Substitutions in a minibinder against a DUF927 domain-containing protein

The target is a DUF927 domain-containing protein from Vibrio.

Target sequence: MNQPKNSRKNAEAETETSKTTSVDNPFSTILKTGEAPKLGSKSQGTVLYEIAQNSEDNQLYFRIAGQSGGAGLHSKHWVPLNELFQLIESQGDNPWKSQVYKSLYPSGSANNQGFCASIVRDLGLAQKSKSSIYLHVLGDEYQKLKAELLALADKKTK

Starting binder sequence: SFDDDLRAEGLRYYRYLRNEKGYDSDIREEHVFDLAVKRLGDEERATAMVAQVYDLFMAEEAAAQ

Predicted structure:
């Protein structure tokens, strides 16, 4: 019985029209990258982020890809974009703290929630409240920008 | 004063978060905000307090050079 490679090989191929990307890294199809200003009013530096289509489920995910201007550790976990949308929409008319994003990550650094908040603002899905930069409200163009992000997954329109 | 004592507490907390938890500066600001809004009951005053804590911290860092 010959193991076909030193990485996993799926007997039921996850080949359904996905790109020729390696099945060892289902997130190798990067559809968007970005560089979000950090949230603090006086903080310098940025949060790097990526949006990918998972080759196994064809869903969109995003992650914290890096950061500059500090030494904060963060998760490299890929978060389903639909979980982010559901979380934001669940806030209703209430401003929310960055701490709500903690639920998107496995246990780990509190930096994850702050860096995630920077990304969400850069994407325009949230914006600062009138009372504080440390509170988030729904972005003015949320539905439009959500639709644009979801359209990234449509390989037939590219 | 109450505000002076809170600001000093906020600065100690900001330092603690950097030195012992390794939190990035923006995340440290959010934690100090949480402390300040809880004590002041006013989001705008808490935001201003965070800015003051940050400025004091940066002055300490500059003086250490």
């Amino acid at each position: 019985m010959n193991q076909p490679k030193n990485s996993r090989k799926n007997a039921e191929a996850e080949t359904e029209t996905s790109k020729t990307t390696s099945v060892d890294n289902p997130f190798s199809t990067i559809l968007k990258t970005g560089e979000a200003p950090k949230l603090g009013s006086k903080s310098q530096g940025t949060v790097l982020y990526e949006i990918a289509q998972n080759s196994e489920d064809n869903q969109l995910y995003f992650r914290i890809a890096g950061q500059s201007g500090g030494a904060g550790l963060h998760s490299k976990h890929w978060v389903p974009l639909n979980e982010l949308f559901q979380l934001i929409e669940s806030q209703g008319d209430n401003p929310w703290k960055s701490q709500v994003y903690k639920s998107l990550y496995p246990s780990g650094s509190a930096n994850n929630q702050g860096f995630c908040a920077s990304i969400v603002r850069d994407l325009g899905l949230a914006q600062k409240s009138k009372s504080s930069i440390y509170l988030h409200v729904l972005g003015d163009e949320y539905q439009k920008l959500k639709a644009e992000l979801l359209a990234l997954a449509d390989k037939k329109t590219k | 004063s109450f505000d002076d004592d809170l600001r000093a507490e906020g600065l100690r907390y900001y330092r603690y978060l950097r030195n012992e938890k390794g939190y990035d500066s923006d995340i440290r600001e959010e934690h100090v905000f949480d402390l300040a809004v809880k004590r002041l009951g006013d989001e705008e005053r808490a935001t201003a307090m965070v800015a003051q804590v940050y400025d004091l911290f940066m002055a300490e860092e500059a003086a250490a050079q």

Every structure and outcome here comes from computed predictions rather than measurements.

1. Quick sanity check on Y54M: gain, loss, or wash? A predicted gain over the starting design. In the binder's third helix, Tyr54 rests against target Lys42, and methionine keeps that contact, while binder Glu29 now also packs against target Ser41. A flexible chain may fit here more easily than an aromatic ring, though the contacts change little. This variant becomes the template, the best design so far, on which further substitutions are made.

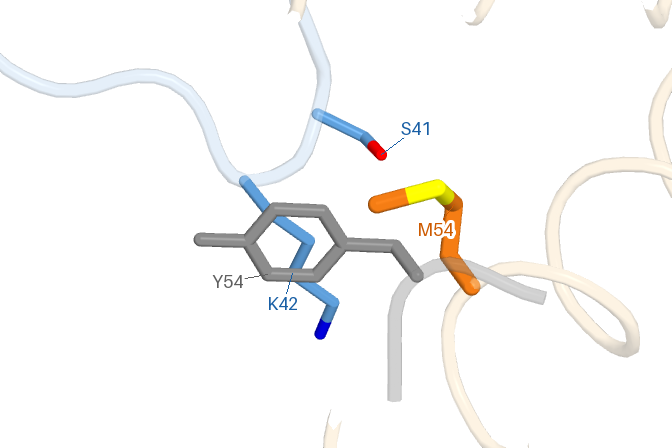
Y54M, with the old side chain in gray, the new one in orange, and target Ser41 and Lys42 in blue. Throughout, dashed lines are the polar contacts of just the one model drawn; the text counts only contacts that most of the models share.

2. Does T47Y make this binder a better binder? No, it is predicted to make a far worse one. Thr47, in the binder's third helix, hydrogen-bonds to target Ser132 and lies against Tyr134. Tyrosine touches target Ser132, Ile133 and Tyr134 but loses the hydrogen bond, which suggests that wider contact cannot replace a small, well-placed hydroxyl group. The template keeps Thr47.

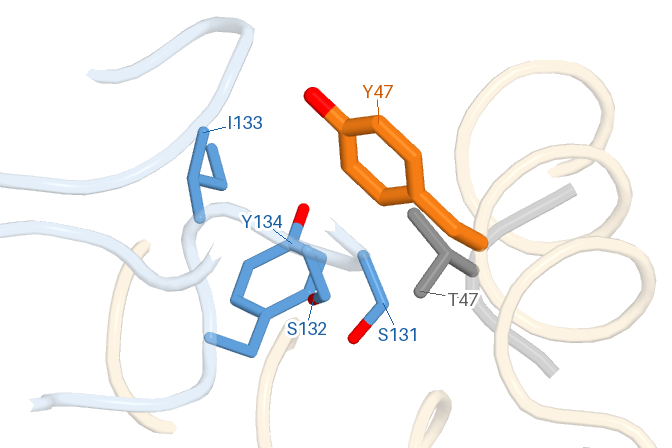
T47Y beside target Ser131, Ser132, Ile133 and Tyr134.

3. I'm curious: does D26T leave the target bound more firmly than the template does? Yes, more firmly, as modelled. Asp26, in the binder's second helix, makes a backbone hydrogen bond to target Ser43, whereas threonine nestles against target Lys38 and Leu39. Binder Ile27 also reaches target Ala110, and binder Glu29 trades its packing against target Ser41 for a hydrogen bond to Ser43. Threonine's methyl group probably suits the nonpolar parts of this target loop better than a carboxylate does. D26T joins the template.

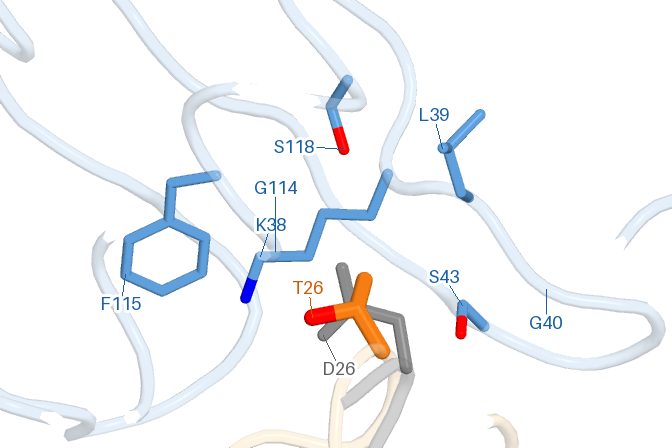
D26T among target residues including Lys38, Leu39, Ser43 and Gly114.

4. True or false: D24H would cost the binder some of its binding to the target? True, binding is predicted to weaken. Binder loop residue Asp24 forms a salt bridge with target Lys38. Histidine preserves the packing against target Lys38 and Phe115 and the backbone hydrogen bond to Asn111, but offers the lysine a hydrogen bond in place of a charge pair. That is the likely cost, although binder Thr26 also rearranges its contacts and binder Met58 leaves target Lys42. Asp24 stays.

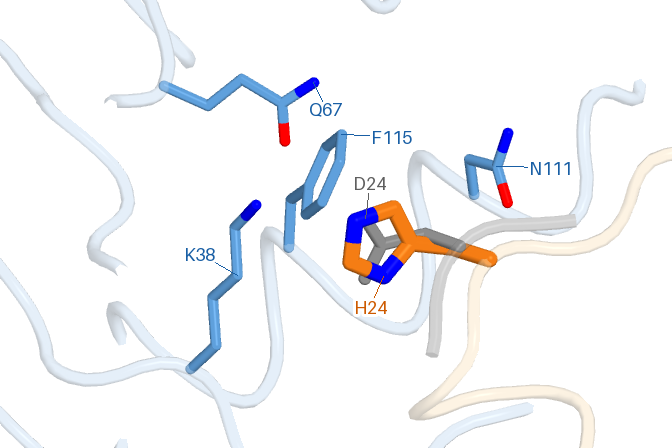
D24H with target Lys38, Gln67, Asn111 and Phe115.

5. Does the binder bind the target better with V50W? No, the prediction is far worse. Val50, in the binder's third helix, sits against target Tyr134. With tryptophan, the binder cannot be placed reliably on the target, so its new contacts are unknown. The large indole plausibly overfills a space that suits valine. The template is unchanged.

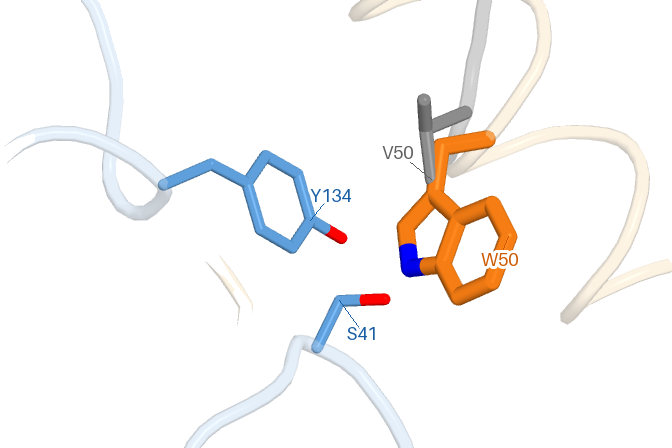
V50W laid onto the template's pose, near target Ser41 and Tyr134.

6. Can you explain what E43T does to binding? It leaves predicted binding about the same. Glu43, in the binder's third helix, hydrogen-bonds to target Ser131 and touches Leu135, while threonine simply leans on Ser131. Elsewhere, binder Glu29 regains packing against target Ser41 and drops its bond to target Ser43. The contacts particular to binder Glu43 seem dispensable, but the substitution is not carried forward.

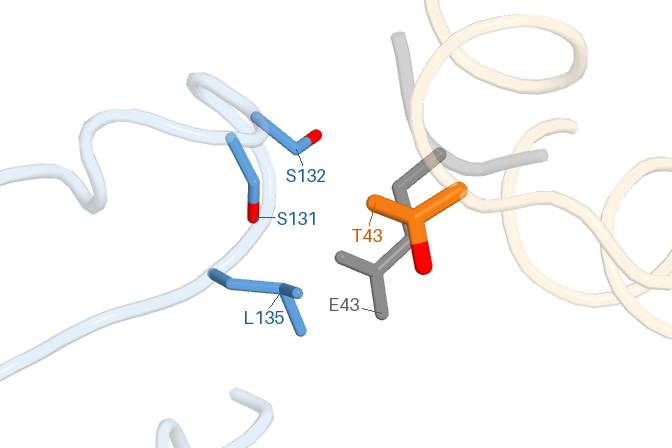
E43T next to target Ser131, Ser132 and Leu135.

7. A quick check on E29Q: gain, loss, or wash? A computed gain. Glu29, in the binder's second helix, lies against target Gly40 and Tyr134 and hydrogen-bonds to Ser41, Ser43, Tyr134 and the backbone of Ser41 and Lys42. Glutamine retains only the bonds to the Ser41 backbone and Tyr134, and adds packing against Ser41. Binder Gly22 and Thr26 gain hydrogen bonds to target Asn111 and the Leu39 backbone respectively, and binder Met54 moves from target Lys42 to Ser41. Since the design improves even as this side chain sheds bonds, the benefit may come from no longer holding a charge in the interface. E29Q enters the template.

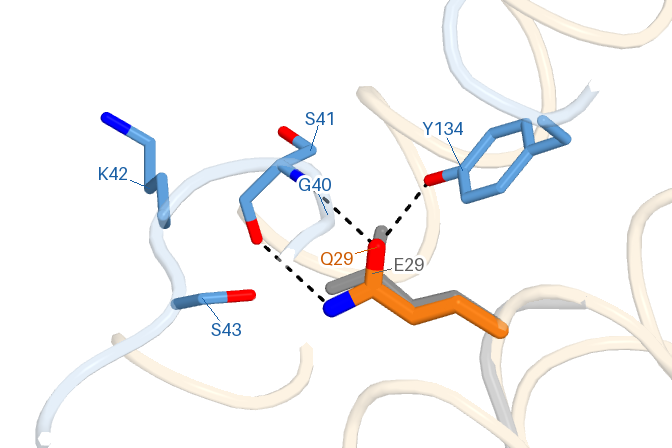
E29Q with target Gly40, Ser41, Lys42, Ser43 and Tyr134.

8. Does D34W make for a better binder? No, a much worse one is predicted. Asp34, in the binder's second helix, forms a salt bridge with target Lys97, and the tryptophan variant has no dependable bound arrangement. The missing charge or the added bulk could be responsible, and this step alone cannot separate them. The template retains Asp34.

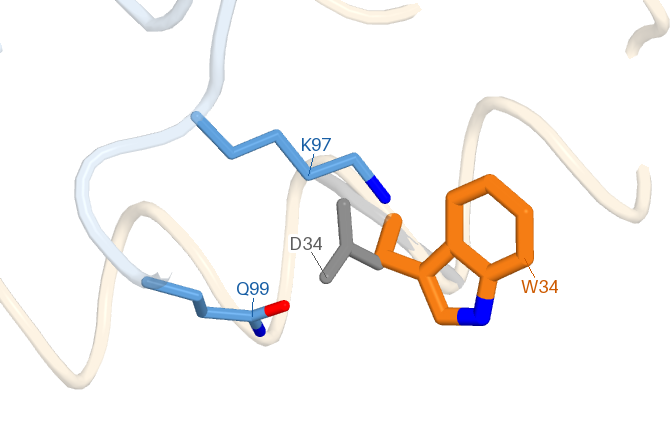
D34W superimposed on the template's pose, with target Lys97 and Gln99.

9. I would appreciate your insight on F33V: is the target held more firmly than by the template? No, far less firmly, according to the prediction. Phe33 reaches from the binder's second helix across target Ser132, Tyr134 and Leu135. With valine, no convincing complex emerges. Valine is also hydrophobic, so the ring's reach and broad face are probably what this target loop needs. Phe33 remains.

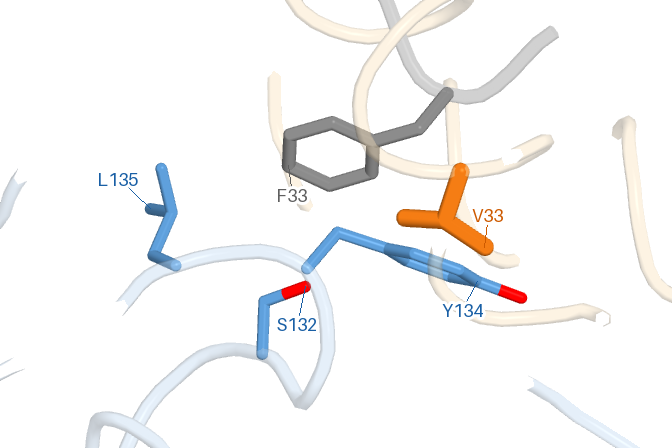
F33V overlaid on the template's pose, beside target Ser132, Tyr134 and Leu135.

10. True or false: Y23F would cost the binder some binding? False; predicted binding is retained. Either ring at this binder loop position rests on target Ala110, so the tyrosine hydroxyl appears to add little. The backbone hydrogen bond from binder Gly22 to target Asn111 disappears without an evident penalty. The template continues with Tyr23.

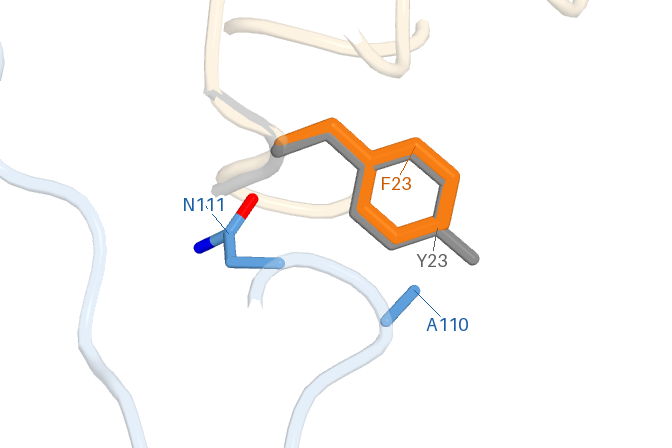
Y23F near target Ala110 and Asn111.

11. Is the target bound better with V50K? No, modelled binding is much worse. Binder Val50 gives target Tyr134 a compact nonpolar partner, and the lysine variant finds no reliable placement. A long, charged chain is probably hard to accommodate there. Together with the tryptophan result, this suggests a need for something both small and hydrophobic, and the template keeps valine.

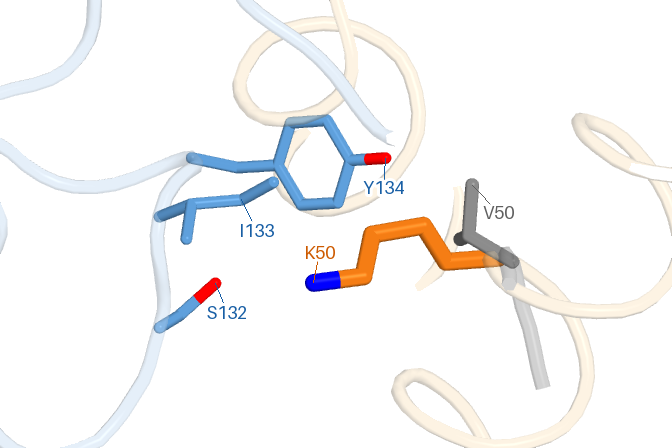
V50K laid onto the template's pose, with target Ser132, Ile133 and Tyr134.

12. What does Q29G do to the binding of the binder? It leaves computed binding essentially unchanged. Glycine gives up binder Gln29's packing and hydrogen bonds and only grazes target Tyr134. Neighbors may compensate, as binder Asp24, Ser25 and Thr26 pick up contacts with target Asn111, Ser43 and Lys38 respectively, though other contacts lapse. The result supports the idea that E29Q helps mainly by removing a charge. Gln29 stays in the template.

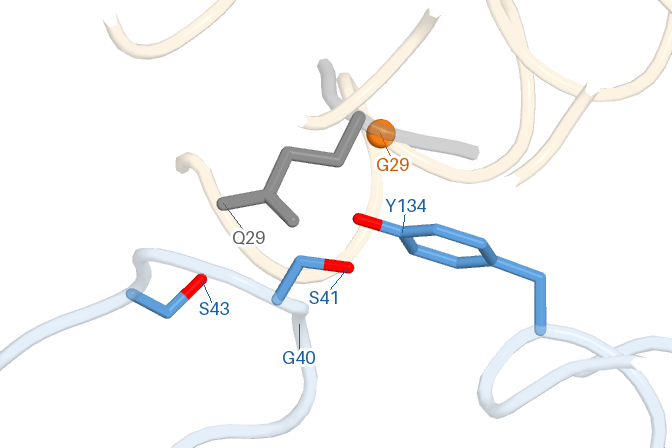
Q29G alongside target Gly40, Ser41, Ser43 and Tyr134.

13. Quick sanity check on M54L: gain, loss, or wash? A predicted wash. Leucine meets target Ser41 as binder Met54 does, while binder Thr26 exchanges its bond to the target Leu39 backbone for packing against Lys38. Nonaromatic hydrophobic chains of this size seem interchangeable here. The template holds on to Met54.

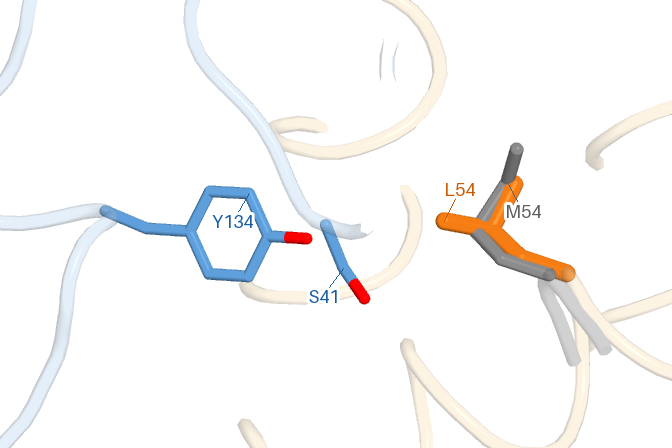
M54L with target Ser41 and Tyr134.

14. Does Q29R make this a better binder? No, it is expected to be far worse. Binder Gln29 fits against target Gly40, Ser41 and Tyr134, whereas the arginine variant cannot be positioned with confidence. Its length may crowd the site, and its positive charge may be unwelcome near target Lys38 and Lys42. Both charged residues tried here thus rank below glutamine, which is kept.

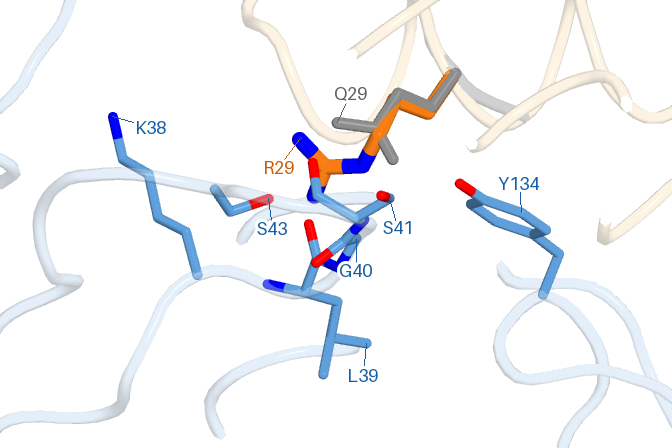
Q29R superimposed on the template's pose, among target residues including Lys38, Gly40, Ser41 and Tyr134.

15. I'm curious about A51Q: does it hold the target more firmly than the template does? No, about as firmly, by prediction. Ala51, in the binder's third helix, only brushes target Ser41, and glutamine makes similarly faint contact with Ser41 and Ile133. Small changes elsewhere, including a hydrogen bond from binder Glu30 to the target Ser98 backbone, bring no clear benefit. The position appears to lie at the rim of the interface, and the template keeps alanine.

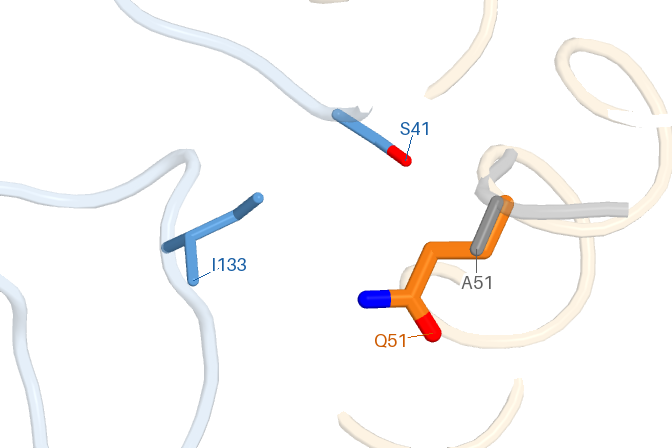
A51Q beside target Ser41 and Ile133.

16. True or false: D34A would cost the binder some of its hold on the target? True, and the predicted loss is large. Alanine cannot form binder Asp34's salt bridge with target Lys97, and no trustworthy complex results. Because a small replacement fails as the bulky tryptophan does, losing the aspartate's charge pairing is the likeliest common cause. Asp34 is retained.

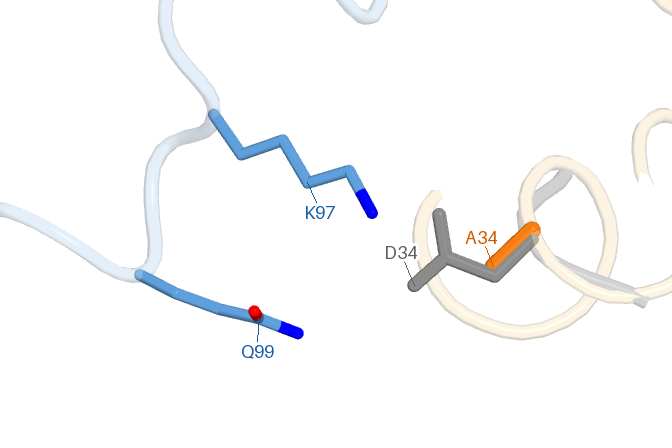
D34A overlaid on the template's pose, near target Lys97 and Gln99.

17. Does the binder bind the target better with S25T? No, far worse in the model. Ser25, at the start of the binder's second helix, scarcely reaches target Ser43, and threonine only skims Gly40, Ser41 and Ser43. Yet the binder shifts on the target: its Asp24 loses the salt bridge with target Lys38, and its Gly22 loses the bond to target Asn111. New contacts from binder Glu30 to target Lys97 and Ser98 do not make up the difference. The branched side chain may disturb how this helix end seats. The template keeps Ser25.

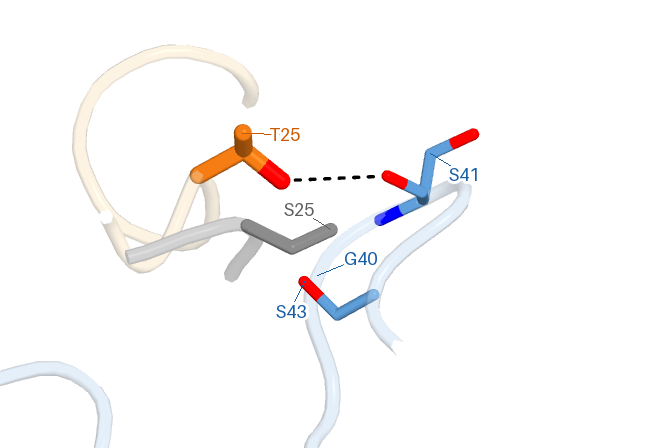
S25T next to target Gly40, Ser41 and Ser43.

18. Can you explain what Q29M does to binding? Predicted binding stays about level. Methionine lies against target Gly40, Ser41, Ser43 and Tyr134 without binder Gln29's hydrogen bonds. As with glycine, those bonds appear optional so long as the residue is uncharged. The template is left as it is.

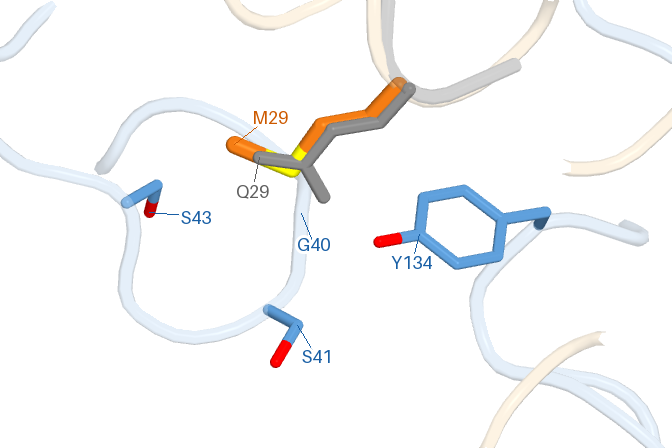
Q29M with target Gly40, Ser41, Ser43 and Tyr134.

The best design overall carries Y54M+D26T+E29Q. It ranks far above the start in predicted binding, and its interface is modelled with confidence.

Final binder sequence: SFDDDLRAEGLRYYRYLRNEKGYDSTIRQEHVFDLAVKRLGDEERATAMVAQVMDLFMAEEAAAQ

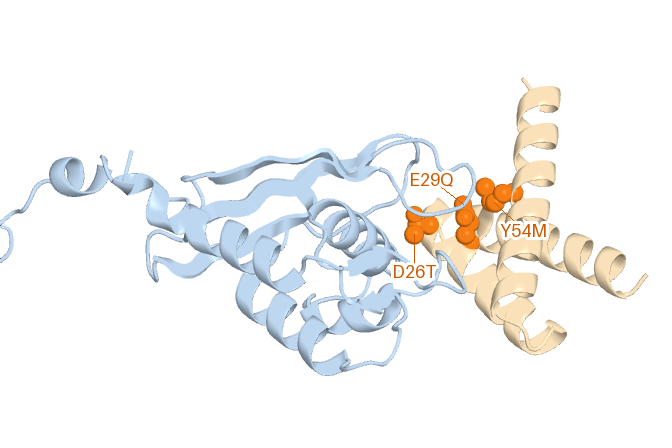
The whole final complex, with the target in pale blue, the binder in pale orange, and the side chains that differ from the start as orange spheres.

For this target, the predictions favor a binder that covers the loop around target Tyr134 with closely matched side chains: an aromatic ring at binder position 33, a small hydrogen-bonding residue at 47 and a compact hydrophobic one at 50. They also favor aspartates at binder positions 24 and 34, paired with target Lys38 and Lys97. Binder Asp55 pairs with target Lys42 as well, but its importance is untested.

Facing the target loop from Lys38 to Ser43, the predictions prefer serine at binder position 25, threonine over aspartate at 26, an uncharged residue at 29, and methionine or leucine at 54. Binder positions 23, 43 and 51 tolerate the substitutions tried. The changes to avoid, on these predictions, are removing the acids at 24 or 34, shrinking the ring at 33, adding bulk at 47 or 50, placing a charge at 29 or 50, and branching the side chain at 25.